Client: The target is 6,7-dimethyl-8-ribityllumazine synthase from Cupriavidus pinatubonensis: MDHGFYPSNLDGEGLRIGIVQARFNEPVCAELLEACVAELEKLGVEGEDTLVVTVPGALEVPLALQKMAESGQFDALVALGAVVRGETYHFELVSNESGAGITRVGLDFNMPVANGILTVDTDEQAHARTREKGRDCARAAVEMANLVVALDSLRDQEDEEDEDDDE

The starting minibinder is: MKSPLEEFFTNEERIERTRRIKIPKIIDFLEMVEEALLRRIAAGIDPEDARRRLARIQKKMRKLRRMLQ

Predicted starting complex, target first:
């Protein structure tokens, strides 16, 4: 093998994770949250290092994520919610704008954001996907948090204190 | 009395603990970078550049190890 390889890191110990949960379709969102939190715990994220906030719906998720990213208090964020097809105009607007907003927050703030907002045609489809999606979001958040922490360590951050060390 | 939200953001002891737990993770990554640079030096592949980068990585690791003490 002629290329460098950085293995994925699913060790959640020491990571501070924020979750923004949309309240629309509460039964689906509760299942998503349960699966996500259970997986975070399995990966070693302490409950005291996880914060959950709720918002009315998927369109409100990006602003909440942005405020959490601005705080500097989190290593990764997770968005949880469900958008179930209704009128074509409303479904596509909510799905596209929430997804675009989530991606933008991640890139604007160098913050991993796992997008766990389900976009489905029926409640049955949503319920069928909650466990896997919640688990996959927790794993993505932890892996990406660890990757970002590692890559950030390569940057020159300094700083007067480093100059003293050259003596 | 602090709300649960305030407590999450202002519990400095908890926050500091999470920072310190990340330090070994960073050191483990930097050791992988160090090993790669040492291989470049041994192979003669741009060894002067590799030595400069190695010195920088080793300095970062020394600082991080002191933070654990």
């Amino acid at each position: 093998m002629d290329h460098g390889f950085y293995p994925s890191n699913l060790d959640g110990e020491g990571l501070r994770i924020g979750i923004v949960q949309a309240r629309f379709n509460e039964p689906v969102c509760a299942e998503l949250l349960e699966a996500c939190v259970a997986e975070l715990e399995k990966l070693g994220v302490e409950g005291e290092d996880t914060l959950v906030v709720t918002v009315p719906g998927a369109l409100e998720v990006p602003l909440a994520l942005q405020k959490m990213a601005e705080s500097g208090q989190f290593d990764a964020l997770v968005a949880l919610g469900a958008v179930v097809r209704g009128e074509t105009y409303h479904f596509e607007l909510v799905s596209n704008e929430s997804g675009a907003g989530i991606t933008r927050v991640g890139l604007d703030f160098n913050m991993p954001v796992a997008n766990g907002i389900l976009t489905v045609d029926t409640d049955e489809q949503a319920h069928a996907r909650t466990r896997e999606k919640g688990r996959d979001c927790a794993r993505a958040a932890v892996e990406m948090a660890n990757l970002v922490v590692a890559l950030d360590s390569l940057r020159d951050q300094e700083d007067e204190e480093d100059e003293d060390d050259d003596e | 009395m602090k709300s649960p939200l305030e407590e999450f953001f202002t519990n400095e002891e908890r926050i500091e603990r999470t920072r310190r737990i990340k330090i070994p993770k960073i050191i483990d990554f930097l050791e992988m970078v160090e090993e790669a640079l040492l291989r470049r030096i041994a192979a003669g592949i741009d060894p002067e550049d590799a030595r400069r980068r190695l010195a920088r990585i080793q300095k970062k690791m020394r600082k991080l190890r002191r933070m654990l003490q």

Consultant: All the structures and binding effects we discuss are computed predictions, not measurements.

Client: The first round changes the binder's I to A at position 26, K to L at 60 and L to H at 64. I26 rests on target V149, K60 hydrogen-bonds to target S153's backbone, and L64 has no lasting contact. Could this cost some grip?

Consultant: No, the predicted grip tightens slightly, making this the baseline. A26 only grazes the target, while L60 meets target L154 and D156, and H64 meets S153. That packing may help, but no single mutation can take the credit.

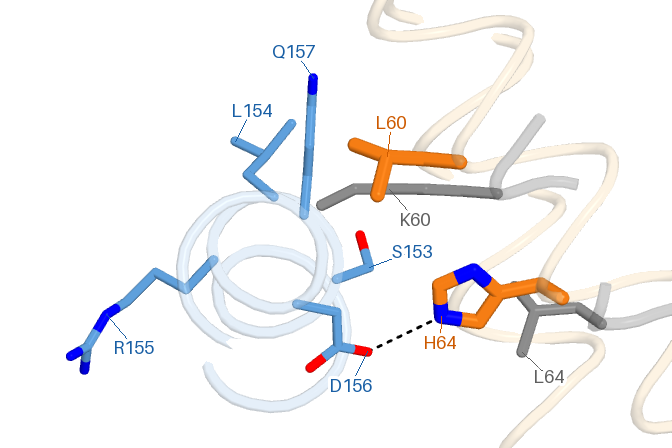
K to L at 60 and L to H at 64, old side chains gray and new orange, with target S153, L154 and D156 in blue. Dashes in these pictures mark polar contacts in a single prediction; the description keeps to bonds found in a majority of the models.

Client: Next come R to I at position 14, T to S at 18 and K to R at 59. R14 forms salt bridges with target E48 and D49, T18 touches target G14 and R16, and K59 has no partner. Do we lose affinity?

Consultant: Yes, predicted affinity falls, so the baseline stays. S18 bonds to target G14's backbone and R59 pairs with target E161. I14 still touches target E48, but losing the charge beside these acids probably hurts.

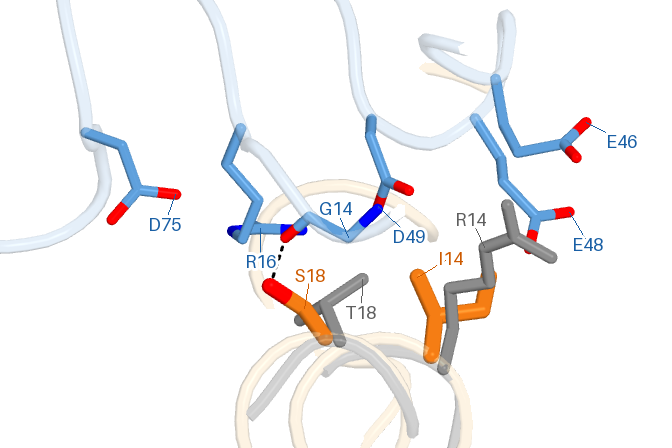
R to I at 14 and T to S at 18, with target G14, R16, E48 and D49.

Client: Take I to L at position 15, A to F at 26 and M to W at 32. I15 and A26 skim the target, and M32 lies against its Y6 and P7. Better or worse?

Consultant: Far worse than the baseline, as modelled. L15 reaches target R16, F26 meets target V149 and S153, and W32 shifts to target G4, F5 and Y6. The two aromatics may be too bulky to seat well.

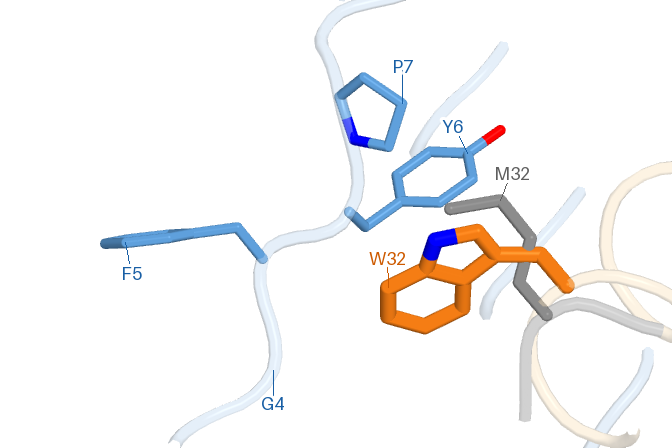
M to W at 32, with target G4, F5, Y6 and P7.

Client: Could L to V at position 5, T to S at 18 and K to R at 59 loosen the grip? L5 touches target L51, T18 touches target G14 and R16, and K59 is free.

Consultant: No, the computed grip tightens slightly, and all three carry forward. V5 keeps the same contact, and S18 bonds to target G14's backbone. Round two shares the mutations at 18 and 59, which points to losing R14 as its problem.

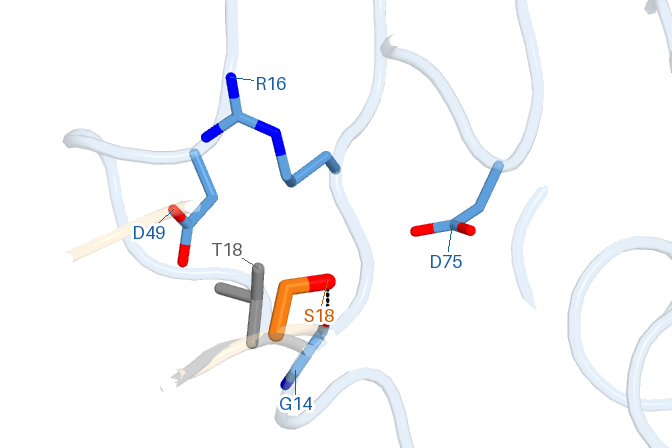
T to S at 18, with target G14 and R16.

Client: If we make K to M at position 2, E to N at 16 and D to A at 28, all without steady target contacts, do we lose affinity?

Consultant: No, predicted affinity is kept, and the baseline stands. The replacements also stay off the target, which likely explains it.

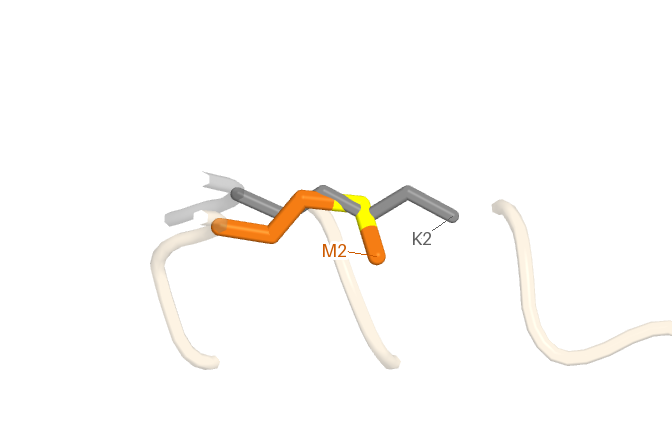
K to M at 2, with no target residue nearby.

Client: Consider I to N at position 21, A to F at 26 and R to Q at 56. I21 covers target E13 and G14, A26 brushes target V149 and S153, and R56 bonds to target L154's backbone. Would binding be better or worse?

Consultant: Far worse in the prediction, with no reliable placement of the binder. F26 again accompanies a large loss, though giving up the nonpolar I21 could also matter.

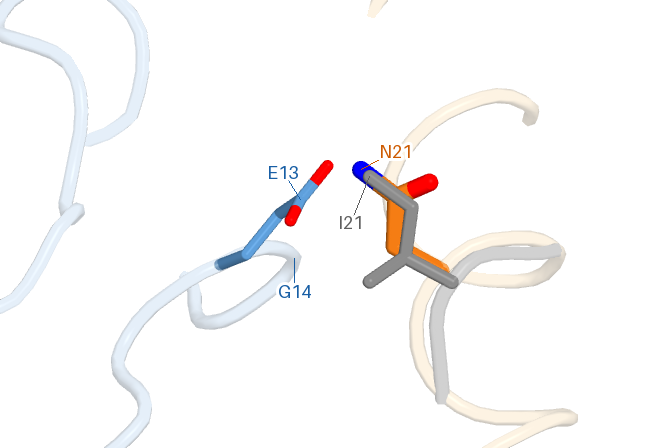
I to N at 21, with target E13 and G14.

Client: Could V to R at position 5, F to L at 9 and I to L at 21 weaken the hold? On the target, V5 touches L51; F9 touches L51, Q73 and F74; and I21 touches E13 and G14.

Consultant: No, the modelled hold stays about as before, as does the baseline. L21 preserves the packing, while R5 and L9 lose contact. New hydrogen bonds from binder N11 to target R16 and Q73 may compensate.

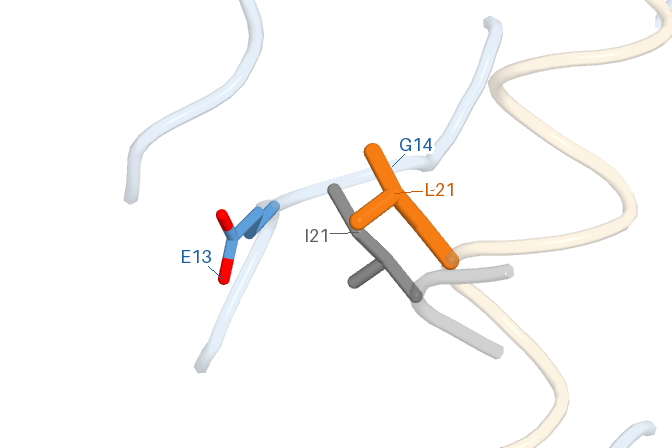
I to L at 21, with target E13 and G14.

Client: Now R to N at position 17, K to S at 25 and L to Y at 30. R17 pairs with target E13, E46 and D49, K25 bonds to target D11, E13 and N146, and L30 touches target S153. Do we lose affinity?

Consultant: Yes, predicted affinity falls sharply, and the binding pose is uncertain. Removing two positive charges from acidic partners is a plausible cause, as is tyrosine's bulk.

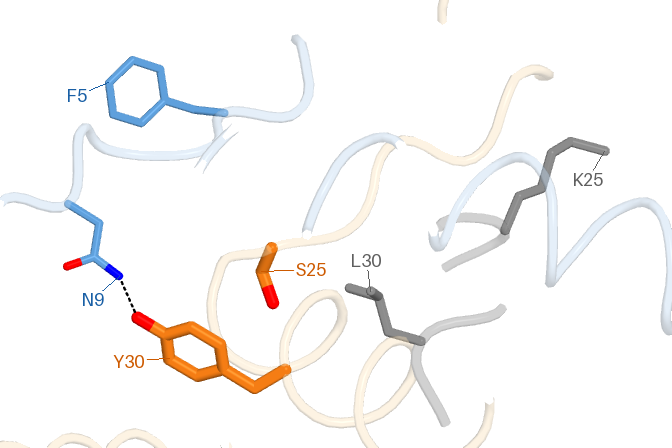
K to S at 25 and L to Y at 30, with the old binder overlaid on the new pose near target F5 and N9.

Client: What about M to G at position 1, E to A at 7 and E to K at 13? None of these binder residues holds the target. Better or worse?

Consultant: Neither; predicted binding is about the same, so the baseline remains. The new residues find no steady partners either.

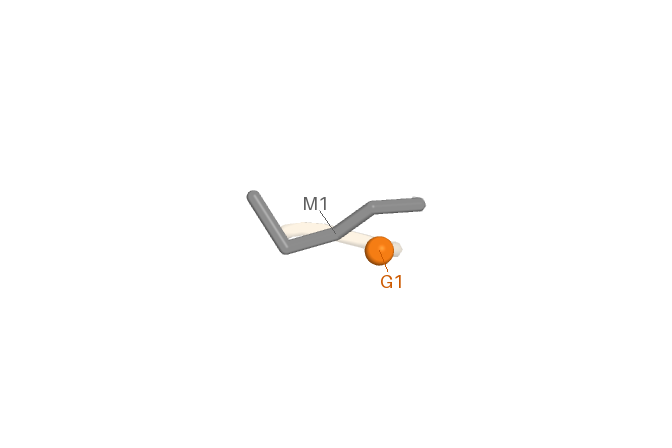
M to G at 1, with no target residue in range.

Client: Could R to I at position 14, D to E at 49 and R to K at 56 cost some grip? R14 pairs with target E46, E48 and D49, the binder's own D49 is free, and R56 bonds to target L154.

Consultant: Yes, the expected grip loosens. I14 merely rests on target E48, and K56 on target D156. The missing salt bridges again look responsible.

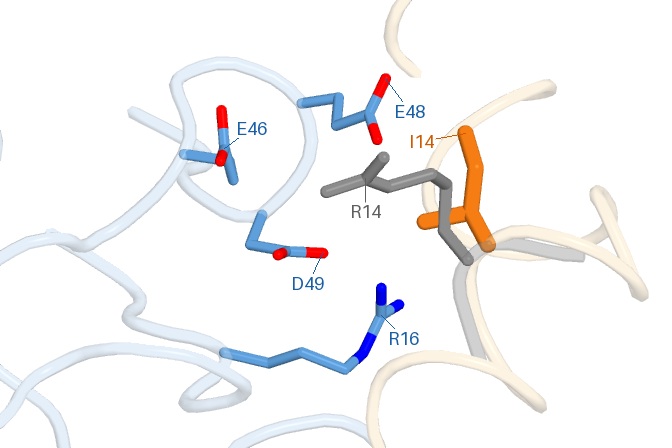
R to I at 14, with target E46, E48 and D49.

Client: Suppose we make F to Y at position 8, S to T at 18 and H to Q at 64. F8 nestles among target R16, D49, T50, L51 and F74, S18 bonds to target G14, and H64 touches target S153. Does affinity drop?

Consultant: Yes, computed affinity drops steeply. Y8 keeps its neighbours and adds a bond to target D49's backbone, T18 loses its bond, and Q64 hardly reaches the target. Burying a hydroxyl may be costly, but the contacts don't clearly explain so large a loss.

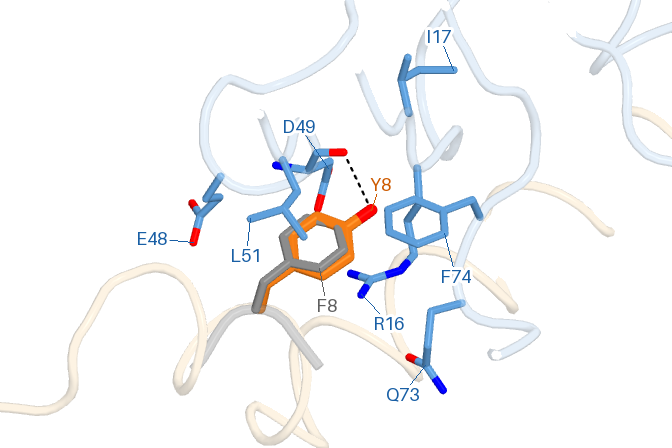
F to Y at 8, with target R16, D49, L51 and F74.

Client: Would R to Q at position 14, A to N at 50 and L to K at 60 bind better or worse? R14 holds the target's acidic cluster, A50 is free, and L60 leans on target L154.

Consultant: Worse than the baseline, by prediction. Q14 hydrogen-bonds to target E46 and D49, and K60 moves to target D156 and E158. Neutral bonds seem a poor substitute for arginine's charge, though lost leucine packing may contribute.

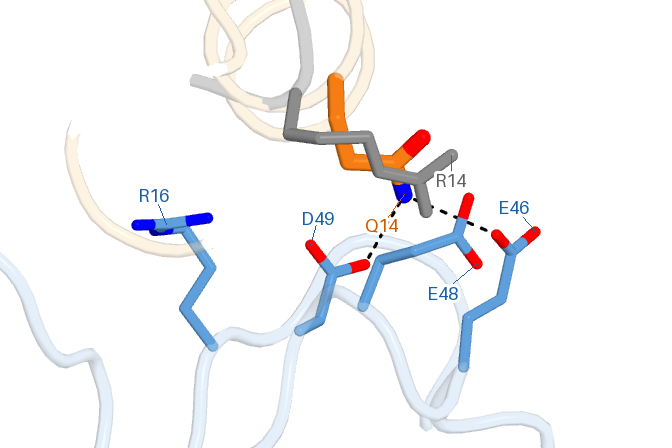
R to Q at 14, with target E46, E48 and D49.

Client: Could S to Y at position 18, K to R at 25 and F to H at 29 loosen the hold? S18 bonds to target G14, K25 to target D11, E13 and N146, and F29 sits against target Y6, A150 and L154.

Consultant: Yes, the modelled hold loosens greatly, leaving no trustworthy pose. Larger residues may crowd the target's loop, and histidine may be too polar for its hydrophobic patch.

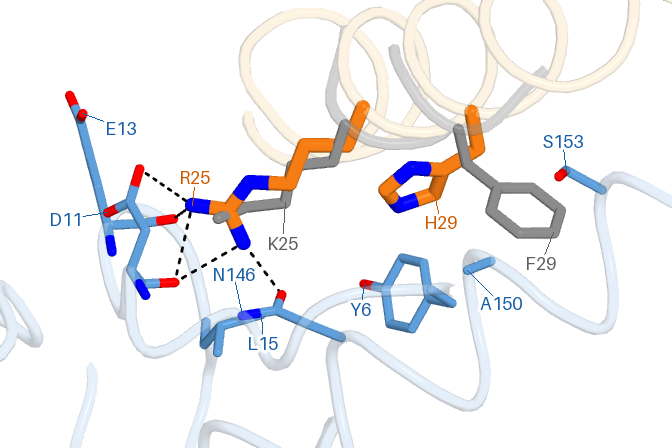
K to R at 25 and F to H at 29, with target Y6, D11, E13, N146 and A150.

Client: If we make M to G at position 1, I to T at 23 and P to R at 24, none steadily touching the target, do we lose affinity?

Consultant: No, we gain predicted affinity, and this becomes the baseline. The contacts are unchanged and don't explain it. Proline disrupts helices, so replacing it may steady the binder's second helix.

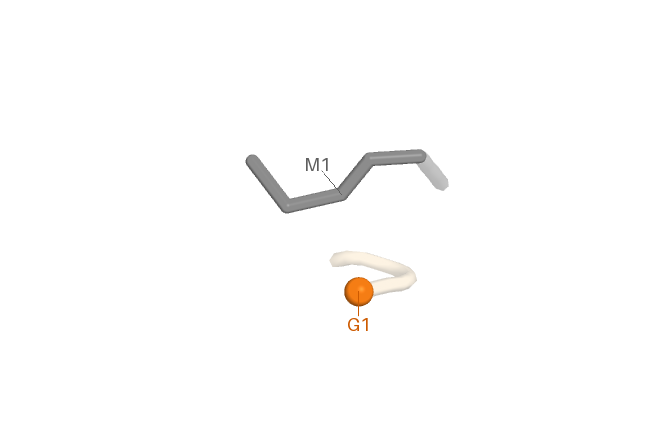
M to G at 1, with the old binder overlaid on the new pose and no target residue nearby.

Client: Take A to M at position 26, R to Y at 56 and L to Q at 60. A26 grazes target V149 and S153, while R56 and L60 engage target L154. Better or worse?

Consultant: Neither; predicted binding is similar, so the baseline holds. M26 settles on target V149 and S153, Y56 bonds to the backbone of target L154 and D156, and Q60 makes only faint contacts. Gains and losses may cancel.

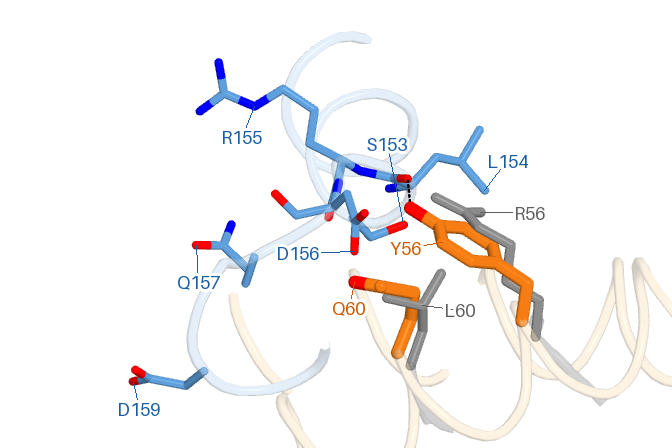
R to Y at 56 and L to Q at 60, with target S153, L154 and D156.

Client: Which design is best overall?

Consultant: The one combining rounds one, four and fourteen, predicted to bind far better than the start, with a confidently modelled interface: GKSPVEEFFTNEERIERSRRIKTRKAIDFLEMVEEALLRRIAAGIDPEDARRRLARIQRLMRKHRRMLQ

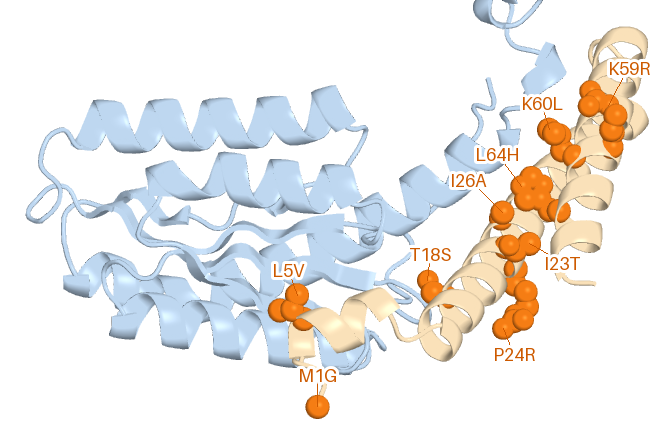
The final complex, target pale blue and binder pale orange, with side chains that differ from the start as orange spheres.

Client: So what does this target want from a binder?

Consultant: The predictions favor positive charges facing its acidic loops: binder R14 and R17 at target E46 and D49, K22 at target D75, and K25 at target D11. They favor nonpolar packing from binder F8 against target L51 and F74, I21 or leucine against target G14, and F29 against target Y6, A150 and L154. A small S18 suits the target's backbone, L60 and H64 cover target L154 and S153, and the second helix may do better without proline.

They argue against neutralizing position 14 or putting phenylalanine at 26, where alanine and methionine are tolerated. Replacing F8, K25 or F29, or adding large aromatics at 18, 30 or 32, also looks risky, although each of those mutations comes only in combination with others.